Biochemist: The target is the UPF0125 protein HOH24_07850 from Gammaproteobacteria: MSEPTITVEVAYALPNCQHVEVLQLARGVTAREALALSGLPAGFPEIDVQGCPLGVFGRRVNDDCVLQSGDRLEIYRPLTNNPRETRRRLAAEGKMKSSIAKAAEKRR

The starting minibinder is: QARRYRVVRRLRFRDPELDITVTATLLKDEDGEYYPMPIVEASRPVSPEIIAAFLAQAYRELEEAAEQ

This is the structural model for those sequences.
């Protein structure tokens, strides 16, 4: 039975949380198109929508990889070259509810 | 998307008590930039704190691999 849309997940993992969006997309959608159609770029402006590496179930895929229903598209993010900044961010996330502004808004 | 990537590290582990699987891949591009992608999968709802703990562990391992 063929359906006009497929269901895919789009996942983005930060050091202390992961975000997963479920989408209904047209059959034939590619990995890059699915990212662009998702809400993740608006929520995370640091995502390089046109150039970030993409994966499906832990395997790197090309931009033009056609997705199948049930696939999880995975958005790679660059590693910070400042390990101290990364540790500082993780420590702040470990406190959870400092009622604080967020340099790390990253912290929400 | 002509940029080339190399897998530097791949890991997978499972916590059978929580029914959680963690997979993670670390890529390196031709300019030397690293790209981690850890994913925590749970078959039932788990608290965000549990997800964060597994992510942090995976992130530490990928960061260590990038420093080697």
């Amino acid at each position: 039975m063929s359906e006009p849309t497929i269901t895919v997940e789009v996942a983005y993992a930060l050091p202390n949380c992961q975000h997963v969006e479920v989408l209904q997309l047209a059959r034939g959608v590619t990995a890059r198109e699915a990212l662009a159609l998702s809400g993740l770029p608006a929520g995370f402006p640091e995502i390089d929508v046109q150039g970030c590496p993409l994966g499906v179930f832990g395997r790197r895929v090309n931009d033009d990889c056609v997705l199948q229903s049930g696939d999880r598209l995975e958005i790679y993010r660059p590693l910070t070259n400042n390990p101290r900044e990364t540790r500082r961010r993780l420590a702040a996330e470990g406190k959870m509810k400092s009622s604080i502004a967020k340099a790390a808004e990253k912290r929400r | 998307q002509a940029r080339r990537y190399r897998v530097v590290r791949r890991l997978r582990f499972r916590d059978p008590e929580l029914d959680i699987t963690v997979t993670a891949t670390l890529l390196k591009d031709e300019d030397g930039e690293y790209y981690p992608m850890p994913i925590v999968e749970a078959s039932r709802p788990v608290s965000p704190e549990i997800i964060a703990a597994f992510l942090a562990q995976a992130y530490r391992e990928l960061e260590e691999a990038a420093e080697q």

Structural biologist: However plausible they seem, the structures and binding effects here are all computed, not measured.

Biochemist: The first round is L55M, in the binder's helix, where Leu55 touches target Cys17 and Gln18. True or false: it strengthens predicted binding.

Structural biologist: False; predicted binding weakens, so leucine stays. Methionine also reaches target Ala13 and Asn16, but binder Ile51 loses target Gln18, so the longer side chain may disturb nearby packing.

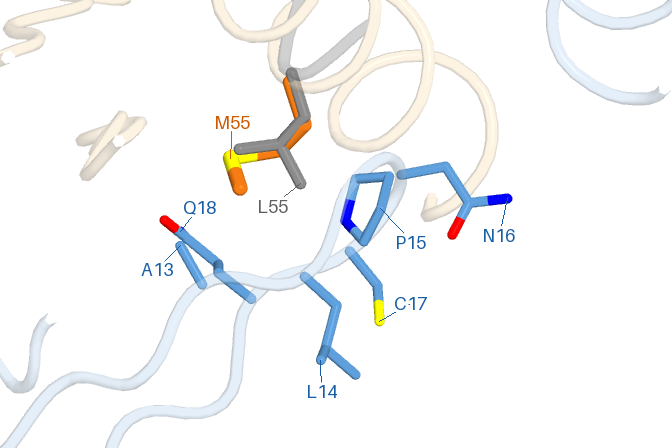
L55M beside target Ala13 through Gln18, with the old side chain gray, the new one orange and target residues blue. Here and below, any dashes link polar atoms that lie close in one sampled model; a bond that most other predictions lack is treated as absent in the text.

Biochemist: Tyr35, on the binder's third strand, lies against target Pro53, Tyr76, Arg77 and Pro78. How would a binder carrying Y35W fare?

Structural biologist: Likely better, and it becomes the parent sequence. Tryptophan keeps those contacts and adds target Cys52, while binder Pro36 gains a backbone hydrogen bond with target Arg77. The larger ring probably covers these loops more fully.

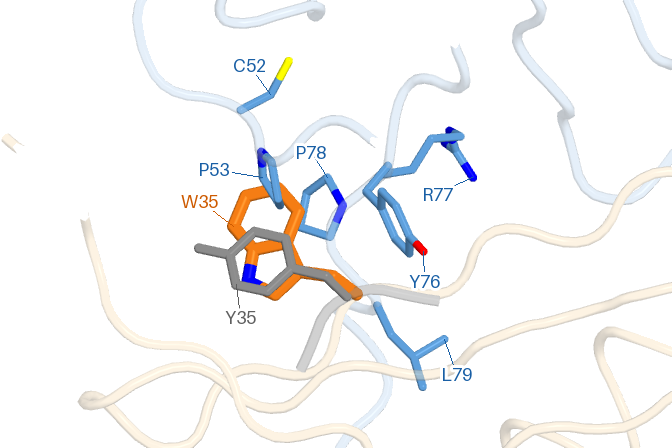
Y35W among target Cys52, Pro53 and Tyr76 through Leu79.

Biochemist: Binder Tyr34 packs and pairs backbones with target Leu79, Leu55 meets target Cys17 and Gln18, and Glu67 grazes target Pro83. How does predicted affinity change with Y34F, L55A and E67D?

Structural biologist: Predicted affinity falls sharply. Binder Phe34 keeps the same contacts, but Ala55 only brushes target Pro15, and Asp67 target Arg87. I suspect the lost leucine packing, though no edit is isolated.

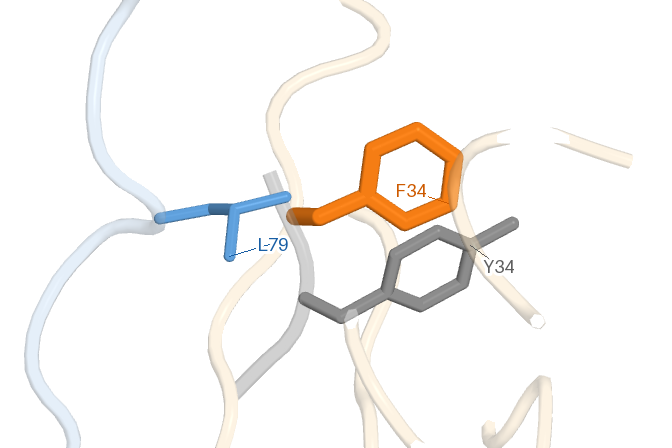
Y34F next to target Leu79.

Biochemist: Binder Thr23, on the second strand, has no stable contact; in the helix, Ala56 grazes target Pro15 and Glu63 rests on target Leu79. After T23D, A56Y and E63S, does it bind more or less avidly?

Structural biologist: Less avidly, the predictions suggest. Binder Tyr56 bonds with target Pro15 and Glu93, but Ser63 nearly loses target Leu79, and Asp23 just skims target Phe57 and Gly58. The binder also shifts, making blame hard to assign.

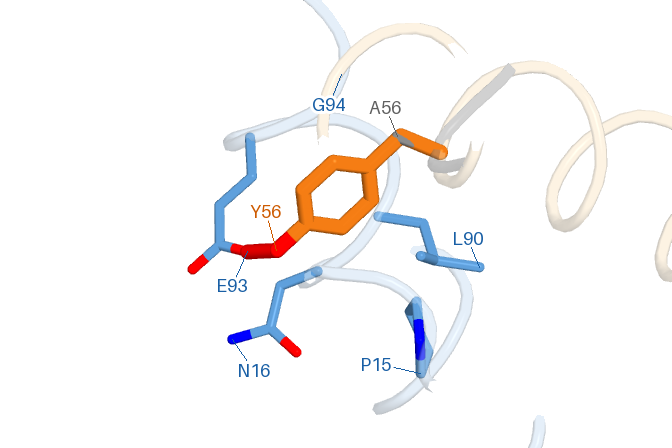
A56Y with target Pro15, Asn16, Leu90, Glu93 and Gly94.

Biochemist: What would you expect from Y34F, M37F and Y59F? Binder Tyr34 holds target Leu79, and Met37 touches target Glu74, Ile75 and Tyr76. The helix's Tyr59 contacts target Leu14 and Pro15 and hydrogen-bonds to target Ala13's backbone.

Structural biologist: Expect stronger binding, probably; all three enter the parent sequence. Binder Phe34 keeps its contacts, Phe37 trades target Ile75 for Ala11, and Phe59 now packs against target Ala13. Better nonpolar packing may outweigh the hydrogen bonds lost at binder Thr25, Pro36 and position 59.

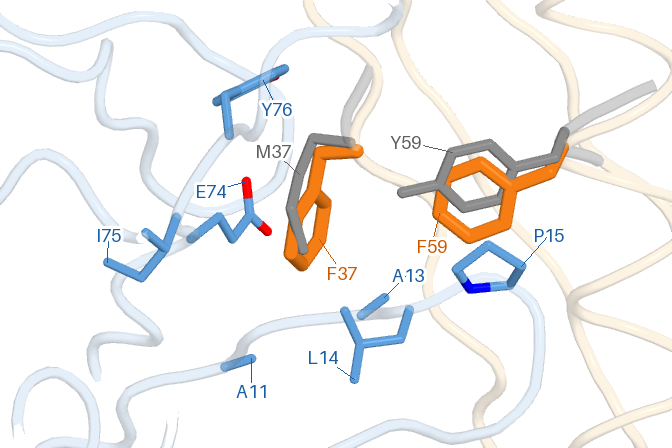
M37F and Y59F with target Ala11, Ala13 through Pro15, and Glu74 through Tyr76.

Biochemist: Val40, on the binder's third strand, hydrogen-bonds through its backbone to target Gln18. True or false: V40N strengthens predicted binding.

Structural biologist: False; predicted binding gets much weaker. The variant cannot be placed reliably, so its contacts are unknown. Valine favors strands, and polar asparagine may unsettle this one.

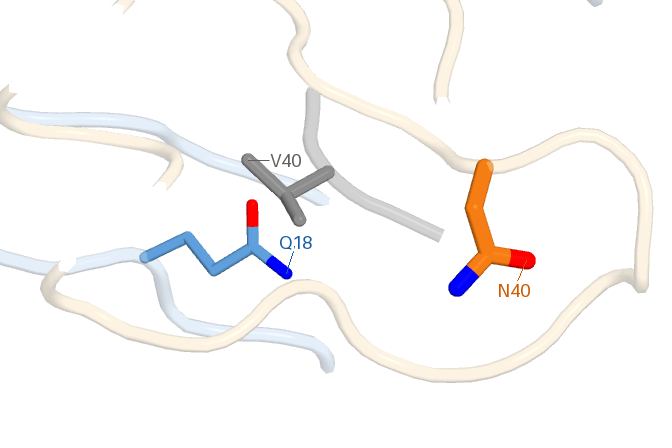
V40N laid onto the parent sequence's pose near target Gln18.

Biochemist: Binder Phe37 sits against target Ala11, Glu74 and Tyr76. Were the binder to carry F37L, how would it fare?

Structural biologist: Likely far worse than the parent sequence. Leucine retains target Glu74 and Tyr76 but misses Ala11, suggesting that this site rewards the ring's reach and flat shape.

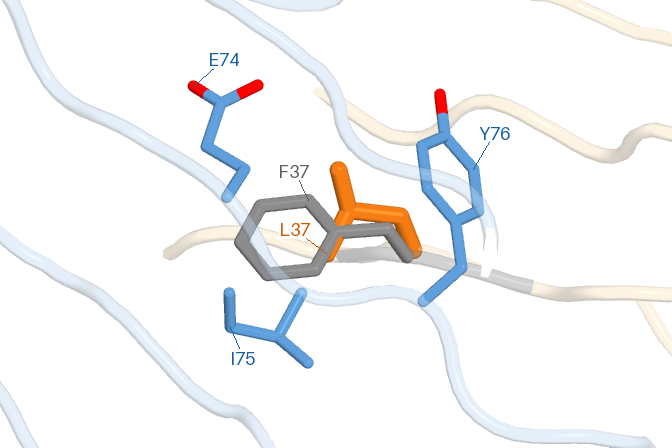
F37L beside target Glu74, Ile75 and Tyr76.

Biochemist: Binder Phe59 covers target Ala13, Leu14 and Pro15. Describe the change in predicted affinity with F59W.

Structural biologist: Predicted affinity holds steady, and phenylalanine stays. Tryptophan additionally reaches target Arg77, so there seems to be room for more bulk but little reward.

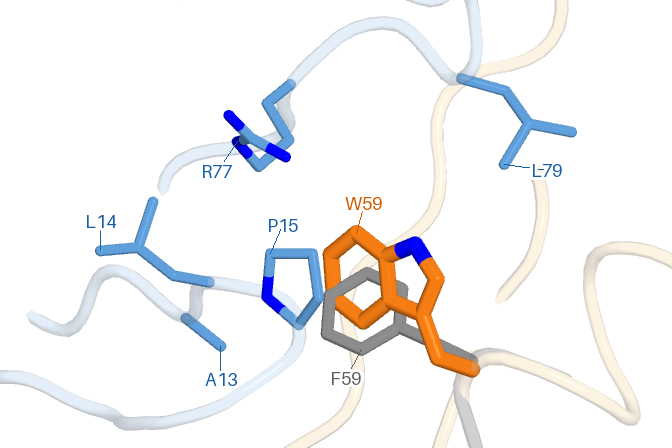
F59W with target Ala13, Leu14, Pro15 and Arg77.

Biochemist: Binder Pro36 touches target Leu79, Phe37 spans target Ala11, Glu74 and Tyr76, and the helix's Ile51 meets target Gln18. After P36L, F37G and I51L, is binding more or less avid?

Structural biologist: Far less avid, as modelled. Binder Leu36 adds a backbone bond with target Arg77 and Leu51 keeps its contact, but Gly37 scarcely reaches target Tyr76. Removing the ring probably leaves a gap and loosens the strand, though the other edits may contribute.

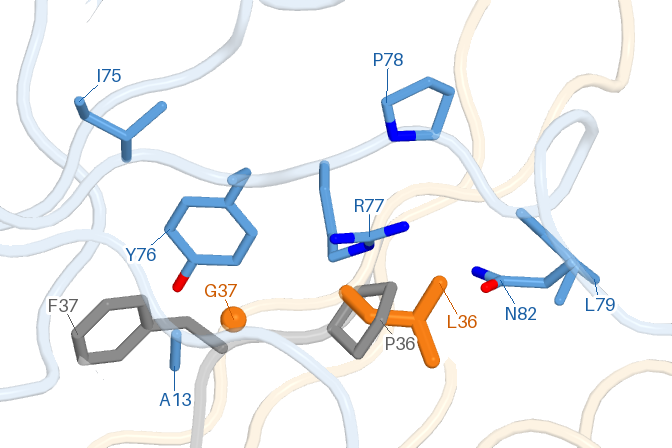
P36L and F37G near target Ala13 and Ile75 through Leu79.

Biochemist: Arg10, on the binder's first strand, hydrogen-bonds to the backbone of target Gly58. What would you expect from R10M?

Structural biologist: Expect much weaker binding, with no dependable model of the complex. Methionine's side chain cannot donate that bond, which may help position the binder.

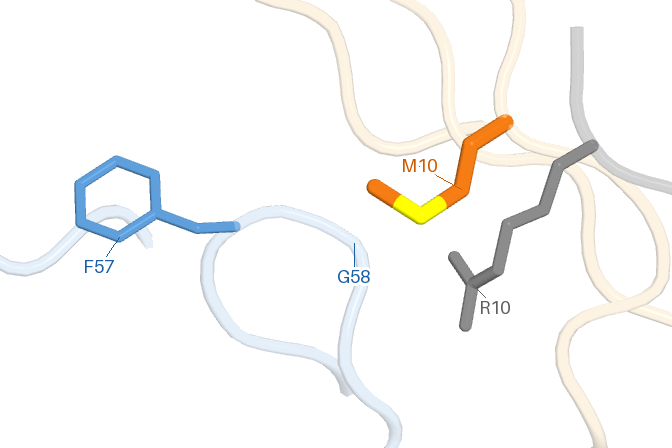
R10M laid onto the parent sequence's pose near target Phe57 and Gly58.

Biochemist: Binder Leu55 still touches target Cys17 and Gln18. True or false: L55M strengthens predicted binding in the current parent sequence.

Structural biologist: False; predicted binding weakens again. Methionine adds target Ala13 and Asn16 as before, while binder Trp35 loses target Cys52. Touching more residues apparently need not mean fitting better.

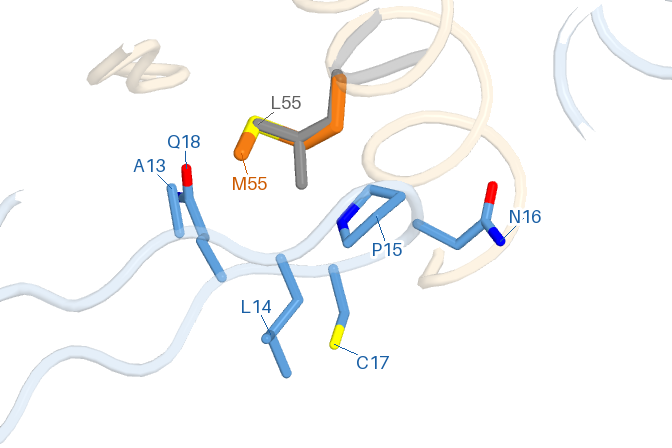
L55M alongside target Ala13 through Gln18.

Biochemist: How would a binder carrying W35Y, F37M and L55R fare? Its Trp35 covers the target loops around Pro53 and Tyr76, its Phe37 reaches target Ala11, and its Leu55 meets target Cys17 and Gln18.

Structural biologist: Likely far worse than the parent sequence. The binder shifts, and the reversions give up target Cys52 and Ala11. Binder Arg55 hydrogen-bonds to target Asn16 and Gln18, which seemingly cannot repay the lost packing.

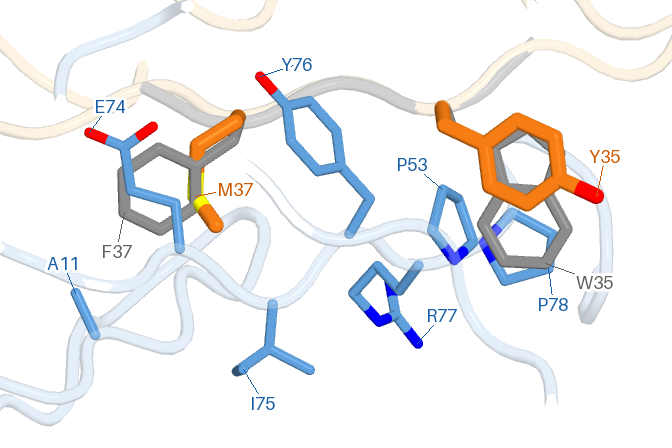
W35Y and F37M with target Ala11, Pro53 and Glu74 through Pro78.

Biochemist: Ile39, on the binder's third strand, leans on target Arg72. Describe what I39V does to predicted affinity.

Structural biologist: Predicted affinity falls steeply. Valine, just one carbon smaller, still touches target Arg72, so the contacts don't explain the loss.

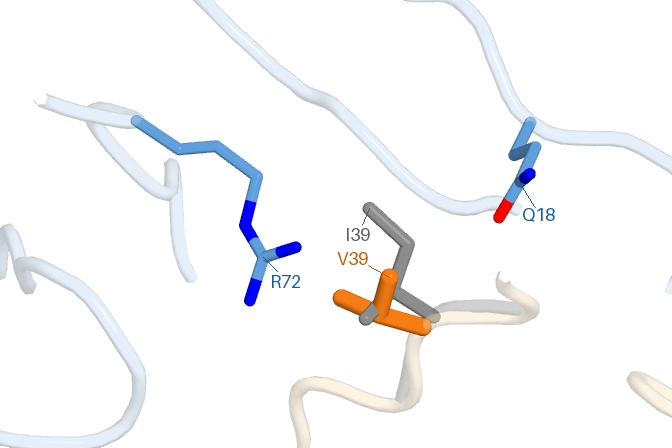
I39V with target Gln18 and Arg72.

Biochemist: Next door, binder Pro38 rests on target Ala13. After P38F, does it bind more or less avidly?

Structural biologist: Far less avidly, by prediction, and no trustworthy arrangement emerges. Perhaps the bulky ring cannot fit, or the strand needs proline's constrained backbone.

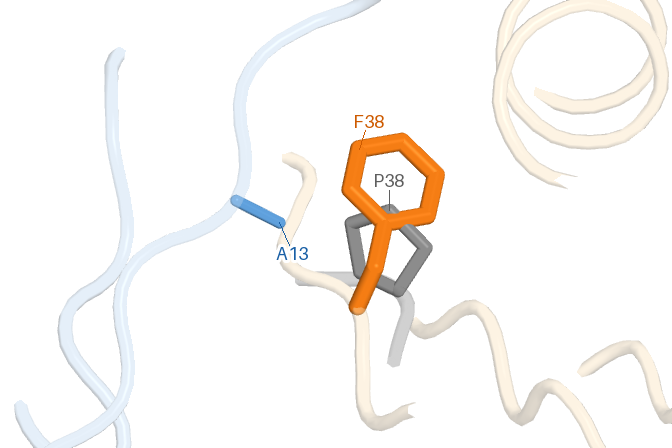
P38F laid onto the parent sequence's pose near target Ala13.

Biochemist: Binder Pro36 contacts target Leu79, while Ala56 only brushes target Pro15. What would you expect from P36A with A56T?

Structural biologist: Expect stronger binding, probably; both join the parent sequence. Binder Ala36 exchanges its packing for a backbone bond with target Arg77, and Thr56 bonds to target Pro15's backbone through both its own backbone and its side chain. These bonds plausibly secure strand and helix, but neither edit is tested alone.

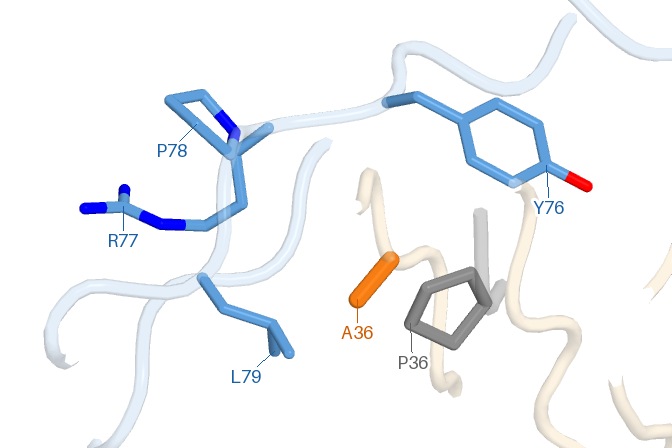
P36A beside target Tyr76 through Leu79.

Biochemist: On the binder's third strand, Gly32 and Glu33 make no lasting contact, and Ala36 pairs backbones with target Arg77. True or false: G32W, E33S and A36F together strengthen predicted binding.

Structural biologist: False; predicted binding gets much weaker. Binder Trp32 and Ser33 have no steady partners either, while Phe36 keeps the bond and lies along target Arg77, Pro78 and Leu79. The contacts offer no explanation, though replacing glycine might strain the fold.

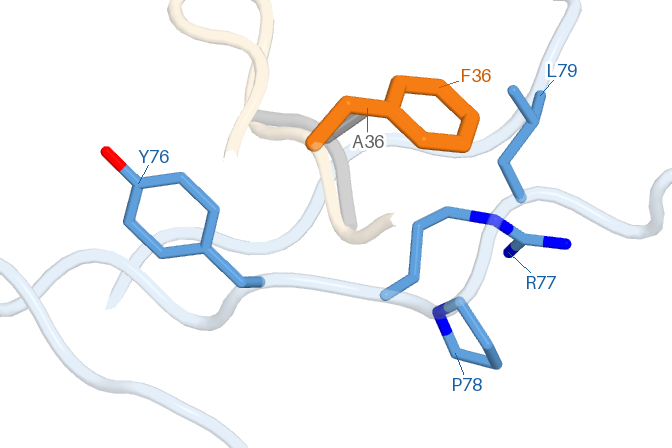
A36F beside target Tyr76 through Leu79.

Biochemist: Which design is best overall?

Structural biologist: The one carrying Y34F, Y35W, P36A, M37F, A56T and Y59F. It is predicted to bind far better than the start, with a confidently modelled interface: QARRYRVVRRLRFRDPELDITVTATLLKDEDGEFWAFPIVEASRPVSPEIIAAFLTQAFRELEEAAEQ

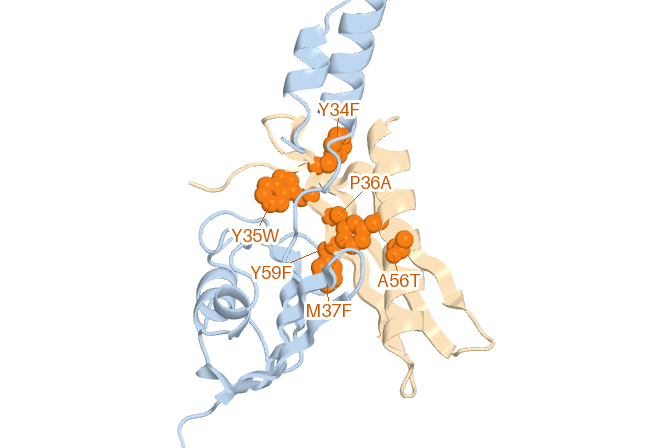
The final complex, with the target pale blue, the binder pale orange and side chains that differ from the start as orange spheres.

Biochemist: So what does this target want from a binder?

Structural biologist: The predictions favor a third strand that combines backbone bonds with aromatic packing. Binder Phe34 and a small Ala36 pair with target Leu79 and Arg77, Trp35 bridges the target loops around Pro53 and Tyr76, and Phe37 reaches target Ala11. In the binder's helix, they favor branched Leu55, hydrogen-bonding Thr56 and an aromatic ring at 59, all along target Leu14 through Gln18.

They also favor keeping binder Arg10 for its bond to target Gly58, along with nonpolar Pro38, Ile39 and Val40, where each single edit tried is very costly. They disfavor losing the ring at binder position 37, methionine at 55 and a bulky ring at 38, and they give no assurance that extra contacts alone will help.